The target was acyl carrier protein: MERAEIISQILAILEDVAEVSPEDVNENSVLMDDLDLSSMEILTIVADLEETFGLRIPEKELRNFVTIGDLVDYLAANAG

The starting binder was an antibody Fv, numbered here sequentially along each chain: VH: QVQLVESGPGLVQPSQSLSITCTVSGFSLSQYAVHWVRQSPGKGLEWLGVILMVGDVEYNAAFISRLSITKDNSKSQVFFKMNSLQPNDTAVYYCDRHDINPDSEYYWGQGTLVTVSA VL: DVLMTQSPLSLPVSLGDQASISCRSSQTLLRSKGRNRLEWYLQKPGQSPKLLIYKVSNLAYGVPDRFSGSGSGTDFTLKISRVEAEDLGVYYCFQRLKRPDTFGGGTKLEIK

Modelled complex:
Amino acid sequence: MERAEIISQILAILEDVAEVSPEDVNENSVLMDDLDLSSMEILTIVADLEETFGLRIPEKELRNFVTIGDLVDYLAANAG
Amino acid sequence: QVQLVESGPGLVQPSQSLSITCTVSGFSLSQYAVHWVRQSPGKGLEWLGVILMVGDVEYNAAFISRLSITKDNSKSQVFFKMNSLQPNDTAVYYCDRHDINPDSEYYWGQGTLVTVSA
Amino acid sequence: DVLMTQSPLSLPVSLGDQASISCRSSQTLLRSKGRNRLEWYLQKPGQSPKLLIYKVSNLAYGVPDRFSGSGSGTDFTLKISRVEAEDLGVYYCFQRLKRPDTFGGGTKLEIK
Repeated sequence: MERAEIISQILAILEDVAEVSPEDVNENSVLMDDLDLSSMEILTIVADLEETFGLRIPEKELRNFVTIGDLVDYLAANAG
Repeated sequence: QVQLVESGPGLVQPSQSLSITCTVSGFSLSQYAVHWVRQSPGKGLEWLGVILMVGDVEYNAAFISRLSITKDNSKSQVFFKMNSLQPNDTAVYYCDRHDINPDSEYYWGQGTLVTVSA
Repeated sequence: DVLMTQSPLSLPVSLGDQASISCRSSQTLLRSKGRNRLEWYLQKPGQSPKLLIYKVSNLAYGVPDRFSGSGSGTDFTLKISRVEAEDLGVYYCFQRLKRPDTFGGGTKLEIK
């Protein structure tokens, strides 16, 4: 799956779950500090990503998701 | 080191089109959105639209019928085109990069003055 | 559109004075998640606007702590505890919550 399509899906989920405006997001955006996401919002986003990309994300991987780029890298490696 | 620079025509005749190019450096257009804002004596600062890193565009509804924003990531350029200019479109036009948490800096171009002759 | 109304339009001060600038929005800027998208800018003559404050009360990079922002919902305030010459110019509030993004009309901070 192309990186741009992965990013588009992440932007849609961020807007839906946390009301994050797409124009404020880049791959270096820190989920908690820059986007002000709570742990519960992050878990919800991950669950939506699992459904969207048809995969399971092991719980141990959650600690590795610090930035948007981390999510994109994981999905690019595992969803396609 | 991040920089945005607007290049426009200066003077435009009524009913003509305006084309402005925003050239960026120090960051990738594939990773950041770019906004357009203008400033005029009559209306102050007005947000015109944004092109997202993925290429989608959102326009101010007041301008959507005559405004087009596109980009070429490989050239580091954003293109602003507005049709049917009138004298009240005289303004300084800016491109800028916003972030939700600007722990680094917000970056605005210096602006380009566009005058629509009366 | 969300109308942003600033007062006063002109604020004459002496250096060292406190200054207070008000911004009111025609709709609430309080998100359900508490993420206010209200910003303050300073524009000096011949320059582009410079960000001072984001998310109501956070100082942007390099902004001195004599600046502060406060408010919630529809009522927002920028304060300068001790005005310095470099603070003179036009201050704008700006909302990025509801499209189109909108600016206030500006408040000119100037010497008496």

The site spanned helices and loops rich in acidic side chains, including Glu19, Glu23, Asp24, Asp36 and Glu41, beside a hydrophobic patch of Ile7, Leu11 and Val25. The light chain faced the acids with arginines and lysines, while the heavy chain covered the patch. Every structure and every effect on binding was computed, not measured.

The first trial put alanine in place of heavy Asp103, which had no steady contact with the target. Introducing it increased the predicted affinity, and this became the running best. The alanine made no steady contact either, though heavy Gln31 gained a hydrogen bond to the target's Glu27. Shedding a negative charge may have helped against so acidic a partner.

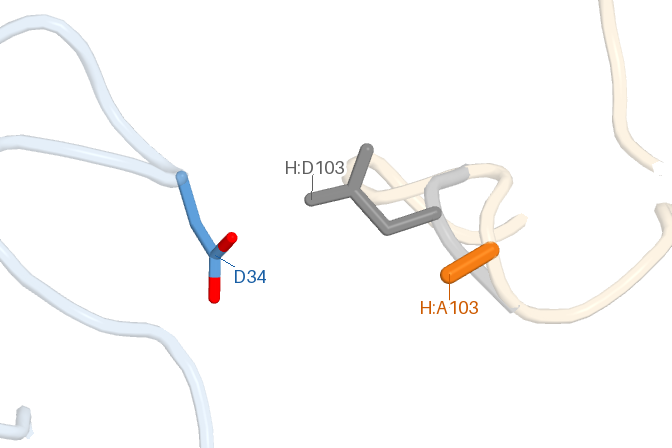
Alanine in place of heavy Asp103 near the target's Asp34, with the old side chain gray, the new one orange and target residues blue. Dashes in these pictures mark polar contacts in a single prediction; the text counts only contacts that most of the models share.

Next came phenylalanine in place of heavy Met53, which lay against the target's Ile7, Leu11 and Asn26, and arginine in place of light Ser32, which hydrogen-bonded to Glu19. The pair made for a better binder in the prediction, and both were kept. The ring added the target's Val25, while the arginine reached Val17's backbone and formed a salt bridge with Glu41. Either fuller packing or charge pairing could have been responsible.

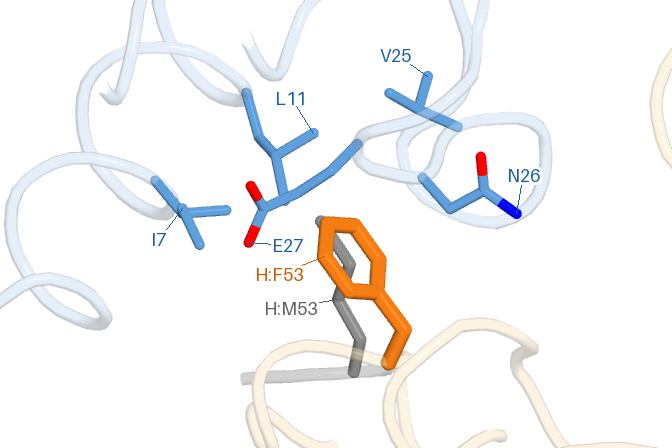
Phenylalanine in place of heavy Met53, with the target's Ile7, Leu11, Val25 and Asn26.

The third trial put methionine in place of heavy Phe53, on the hydrophobic patch, and glycine in place of heavy Asn101, which hydrogen-bonded to the backbone of the target's Asp34. Together they probably impaired binding severely. No reliable complex emerged. Methionine had been tolerated earlier, which cast some suspicion on glycine loosening the loop.

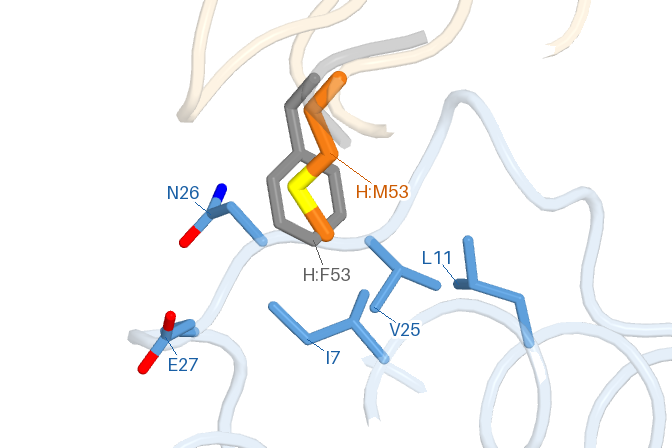
Methionine in place of heavy Phe53, with the target's Ile7, Leu11 and Val25.

Then came lysine in place of heavy Leu52, which rested on the target's Pro22 and Glu23, and tyrosine in place of heavy Glu58, which grazed Pro22. Predicted binding became far weaker. With no trustworthy arrangement to inspect, the cause stayed open, but added positive charge was evidently no guarantee.

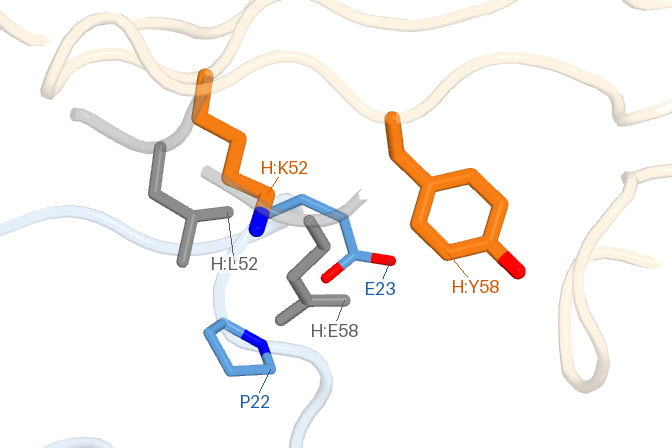
Lysine in place of heavy Leu52 and tyrosine in place of heavy Glu58, with the target's Pro22 and Glu23.

Isoleucine in place of heavy His98 was tried with tyrosine in place of light Arg96. Both old residues met the target's Glu23 and Asp24, the histidine by packing and the arginine by salt bridges. Modelled binding went down sharply. The complex could not be placed with confidence, perhaps because those acids had lost a positive partner.

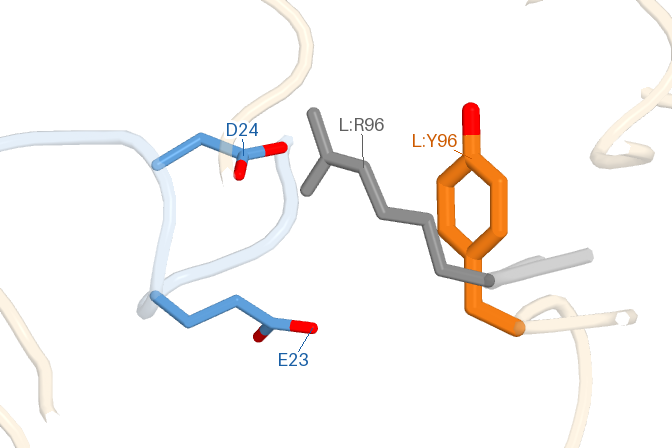
Tyrosine in place of light Arg96, with the target's Glu23 and Asp24.

The sixth trial put tyrosine in place of heavy Phe53, which covered the target's Ile7, Leu11, Val25 and Asn26. This variant was predicted to bind more loosely. Tyrosine kept Ile7 and Asn26 but lost Leu11 and Val25, suggesting that its hydroxyl suited the greasy patch poorly.

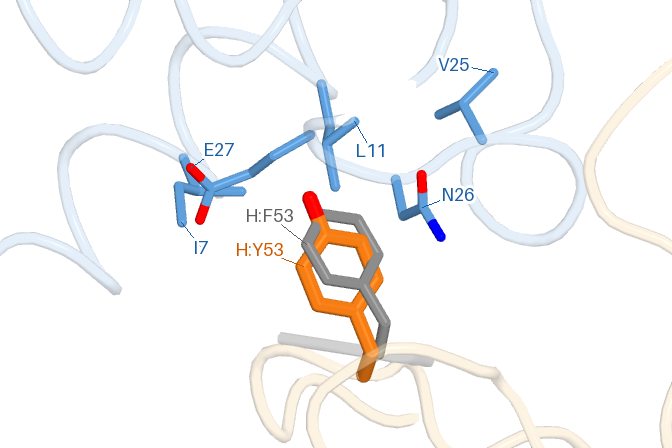
Tyrosine in place of heavy Phe53, with the target's Ile7, Leu11, Val25 and Asn26.

Next was glutamate in place of light Lys33, which hydrogen-bonded to the backbone of the target's Asp36 and paired with Glu41. The swap decreased the computed affinity. Both bonds vanished, and the new acid sat close to Glu41, so repulsion plausibly contributed.

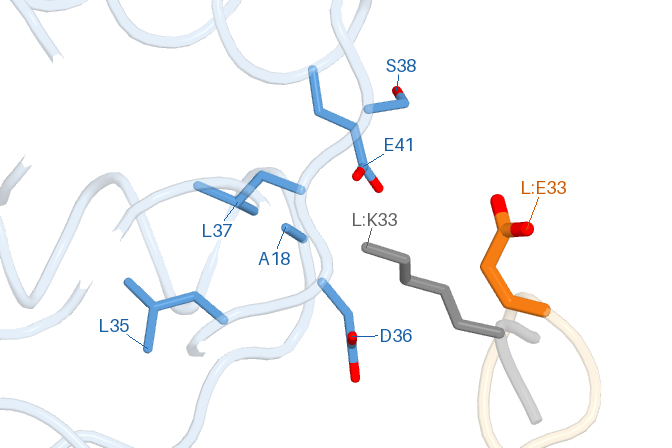
Glutamate in place of light Lys33, with the target's Asp36 and Glu41.

Aspartate in place of heavy Leu52, over the target's Pro22 and Glu23, came with serine in place of light Arg32, which held Val17's backbone and Glu41. These made for a far worse predicted binder. No dependable structure resulted, though an acid beside Glu23 and a lost salt bridge were both plausible costs.

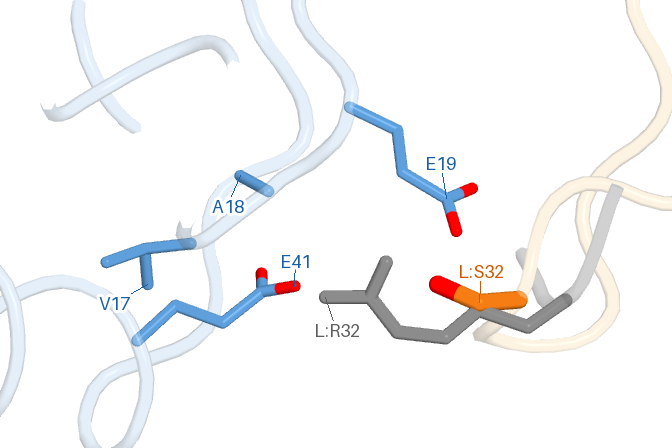
Serine in place of light Arg32, with the target's Val17, Glu19 and Glu41.

The ninth trial put leucine in place of heavy Tyr32, which brushed the target's Asn26, and valine in place of heavy Leu52, on Pro22 and Glu23. The pair probably impaired binding. Both newcomers kept those contacts, but heavy Ile100 left the target's Asn26 and heavy Asn101 stopped packing against Asp34, hinting at a small shift in fit.

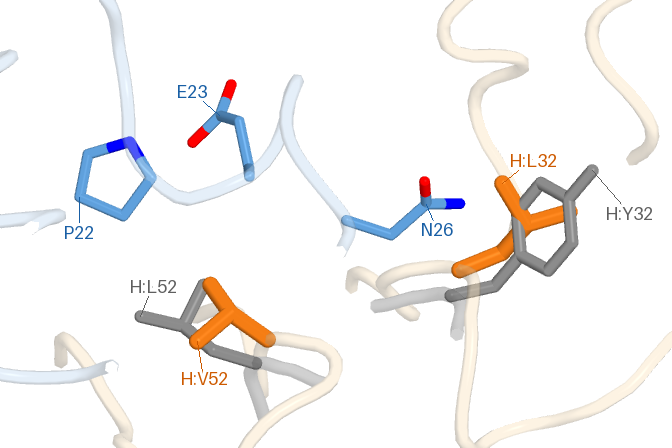
Leucine in place of heavy Tyr32 and valine in place of heavy Leu52, with the target's Pro22, Glu23 and Asn26.

Then came lysine in place of light Arg96, which bridged the target's Glu23 and Asp24. Predicted binding was scarcely different, and the running best stood. Lysine paired only with Glu23, so keeping the charge apparently mattered more than reaching both acids.

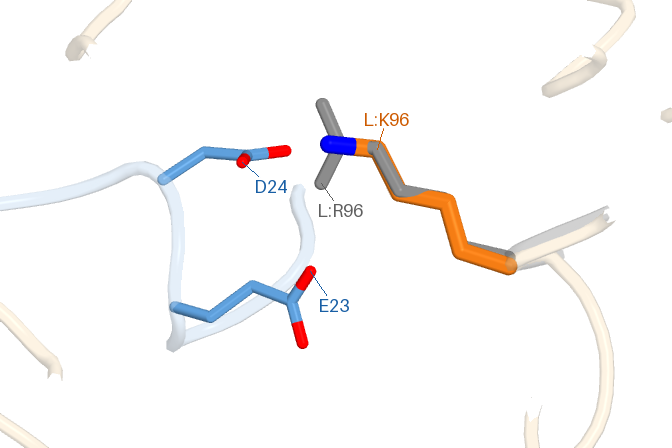
Lysine in place of light Arg96, with the target's Glu23 and Asp24.

Phenylalanine in place of heavy Tyr32, at the edge of the target's Asn26, was combined with glutamate in place of light Lys33, the partner of Asp36 and Glu41. Modelled binding roughly stayed put, and neither swap was kept. The phenylalanine made no steady contact, and the glutamate again sat near Glu41. Heavy Asn101, however, gained packing and a backbone hydrogen bond with the target's Asp24, which may have offset the repulsion.

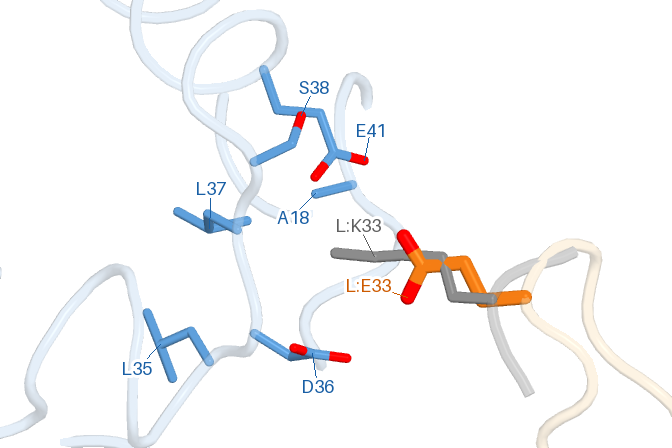
Glutamate in place of light Lys33, with the target's Asp36, Ser38 and Glu41.

The twelfth trial put proline in place of heavy Ile100, which lay along the target's Asp24, Val25 and Asn26, and serine in place of light Arg32, the partner of Val17 and Glu41. This design was expected to bind more loosely. Proline kept only Asp24 and serine merely skimmed Glu19, so either loss could have explained it.

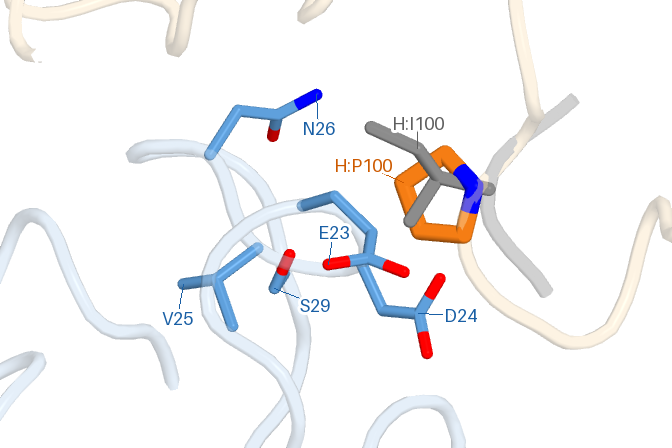
Proline in place of heavy Ile100, with the target's Asp24, Val25 and Asn26.

Next came phenylalanine in place of heavy Leu52, on the target's Pro22 and Glu23, and lysine in place of light Arg32, on Val17 and Glu41. Introducing them greatly decreased the predicted affinity. No convincing complex formed. Since lysine preserved the charge, crowding by the ring was a reasonable, unproven suspect.

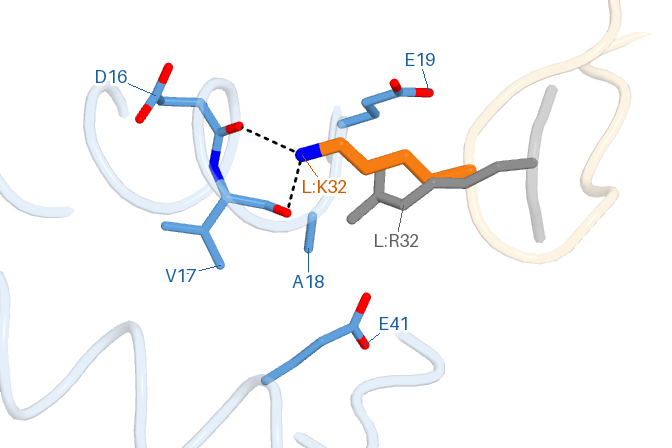
Lysine in place of light Arg32, with the target's Val17, Glu19 and Glu41.

Methionine in place of light Arg37, which bonded to the target's Ser21 and Asp24, was paired with tyrosine in place of light Arg96, which bridged Glu23 and Asp24. That made for a far worse binder in the model. Both replacements made only glancing contact, and Asp24 lost its salt bridges, suggesting that this acidic loop needed positive partners.

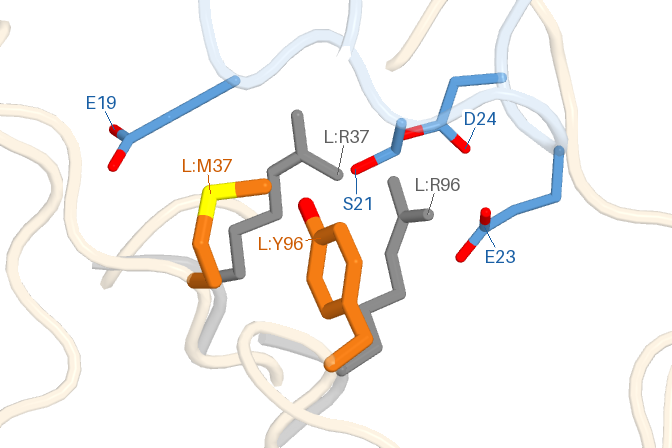
Methionine in place of light Arg37 and tyrosine in place of light Arg96, with the target's Ser21, Glu23 and Asp24.

The fifteenth trial put glycine in place of heavy Leu52, which rested on the target's Pro22 and Glu23. The swap was predicted to impair binding severely, and it gave no reliable complex. Here the position was tested alone. Together with the earlier variants, it suggested a need for a medium-sized aliphatic side chain.

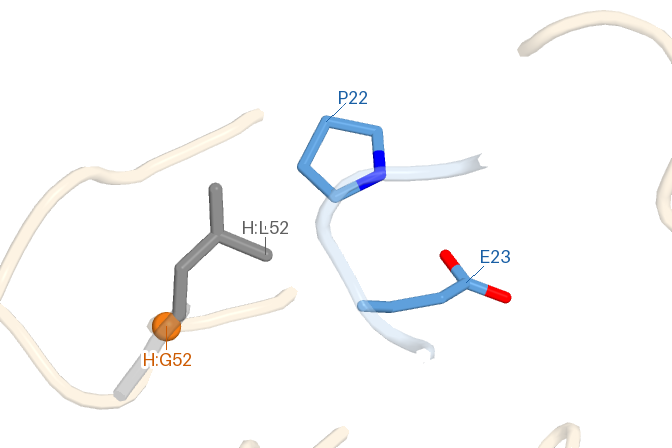
Glycine in place of heavy Leu52, laid onto the earlier design's pose, with the target's Pro22 and Glu23.

Then came leucine in place of heavy Phe53, on the hydrophobic patch, and leucine in place of light Arg96, between the target's Glu23 and Asp24. Computed binding became weaker. Heavy Leu53 lost Ile7 and Leu11, and light Leu96 hardly reached Glu23. Shorter reach and lost charge may both have counted.

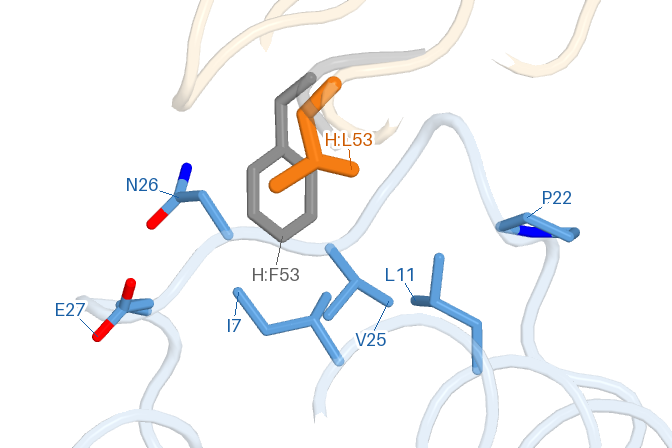
Leucine in place of heavy Phe53, with the target's Ile7, Leu11, Val25 and Asn26.

Asparagine in place of light Arg32, which held the target's Val17 and Glu41, came with lysine in place of light Arg96, on Glu23 and Asp24. Predicted binding went down. The asparagine contacted Glu19 instead, and the lysine paired only with Asp24. Because that lysine had been tolerated alone, losing Arg32 was the likelier cause.

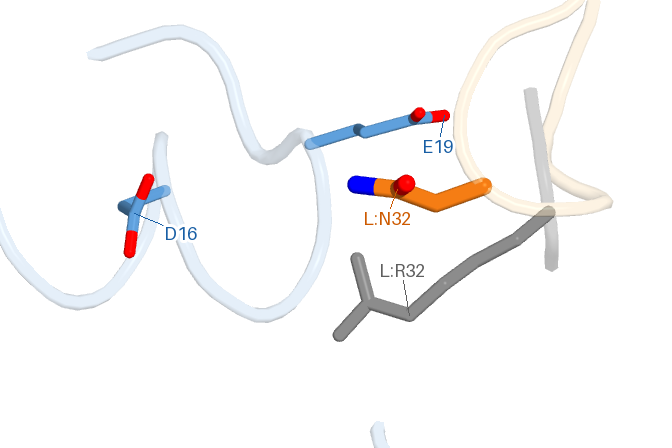
Asparagine in place of light Arg32, the old binder laid onto the new pose, with the target's Asp16 and Glu19.

The eighteenth trial put aspartate in place of heavy Gln31, whose backbone bonded to the target's Asn26, and leucine in place of heavy Asn101, which contacted Asp34. This design was predicted to bind far more tightly, and became the running best. The aspartate kept the backbone bond. Leucine packed against the target's Asp24 and Leu35 and made a backbone-to-backbone hydrogen bond with Asp24, while heavy Pro102 settled on Asp34. A better-seated loop was a plausible reason, though neither swap was tested alone.

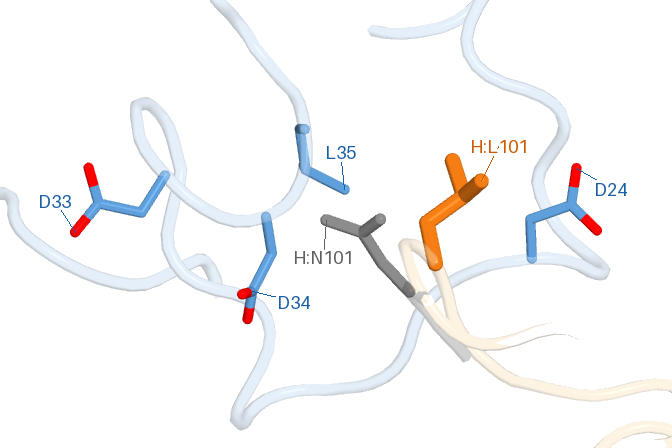
Leucine in place of heavy Asn101, with the target's Asp24, Asp34 and Leu35.

That design was the best overall, with a confidently modelled interface and far better predicted binding than the start. It carried heavy Asp31, Phe53, Leu101 and Ala103, and light Arg32: VH: QVQLVESGPGLVQPSQSLSITCTVSGFSLSDYAVHWVRQSPGKGLEWLGVILFVGDVEYNAAFISRLSITKDNSKSQVFFKMNSLQPNDTAVYYCDRHDILPASEYYWGQGTLVTVSA VL: DVLMTQSPLSLPVSLGDQASISCRSSQTLLRRKGRNRLEWYLQKPGQSPKLLIYKVSNLAYGVPDRFSGSGSGTDFTLKISRVEAEDLGVYYCFQRLKRPDTFGGGTKLEIK

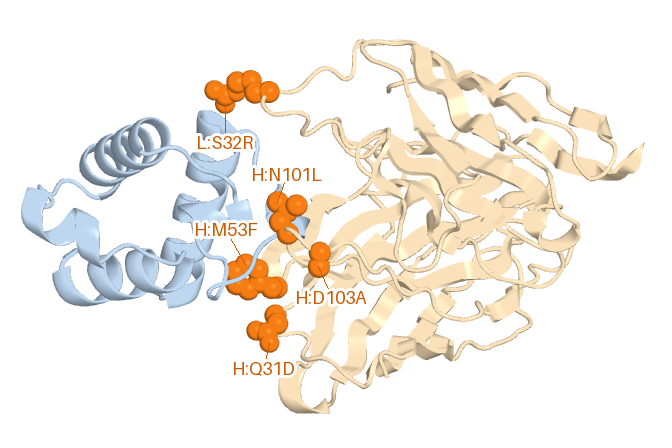
The whole final complex, target pale blue and binder pale orange, with side chains that differ from the start as orange spheres.

So what did this target want? On the heavy chain, the predictions favored leucine at 52 over the target's Pro22 and Glu23, phenylalanine at 53 across Ile7, Leu11 and Val25, and alanine over aspartate at 103. With less certainty, they favored isoleucine at 100 and leucine at 101, along Asp24 and Leu35.

On the light chain, they favored positive charge. Arg31 and Arg32 finished on the target's Glu19, Lys33 on Glu41, and Arg37, Arg96 and Arg99 on the Glu23 and Asp24 pair, with lysine acceptable at 96. Arg35 hydrogen-bonded to the target's backbone.

The predictions argued against stripping charge from around Glu23 and Asp24, adding a hydroxyl to heavy Phe53, replacing heavy Leu52 and, less consistently, setting an acid beside the target's Glu41.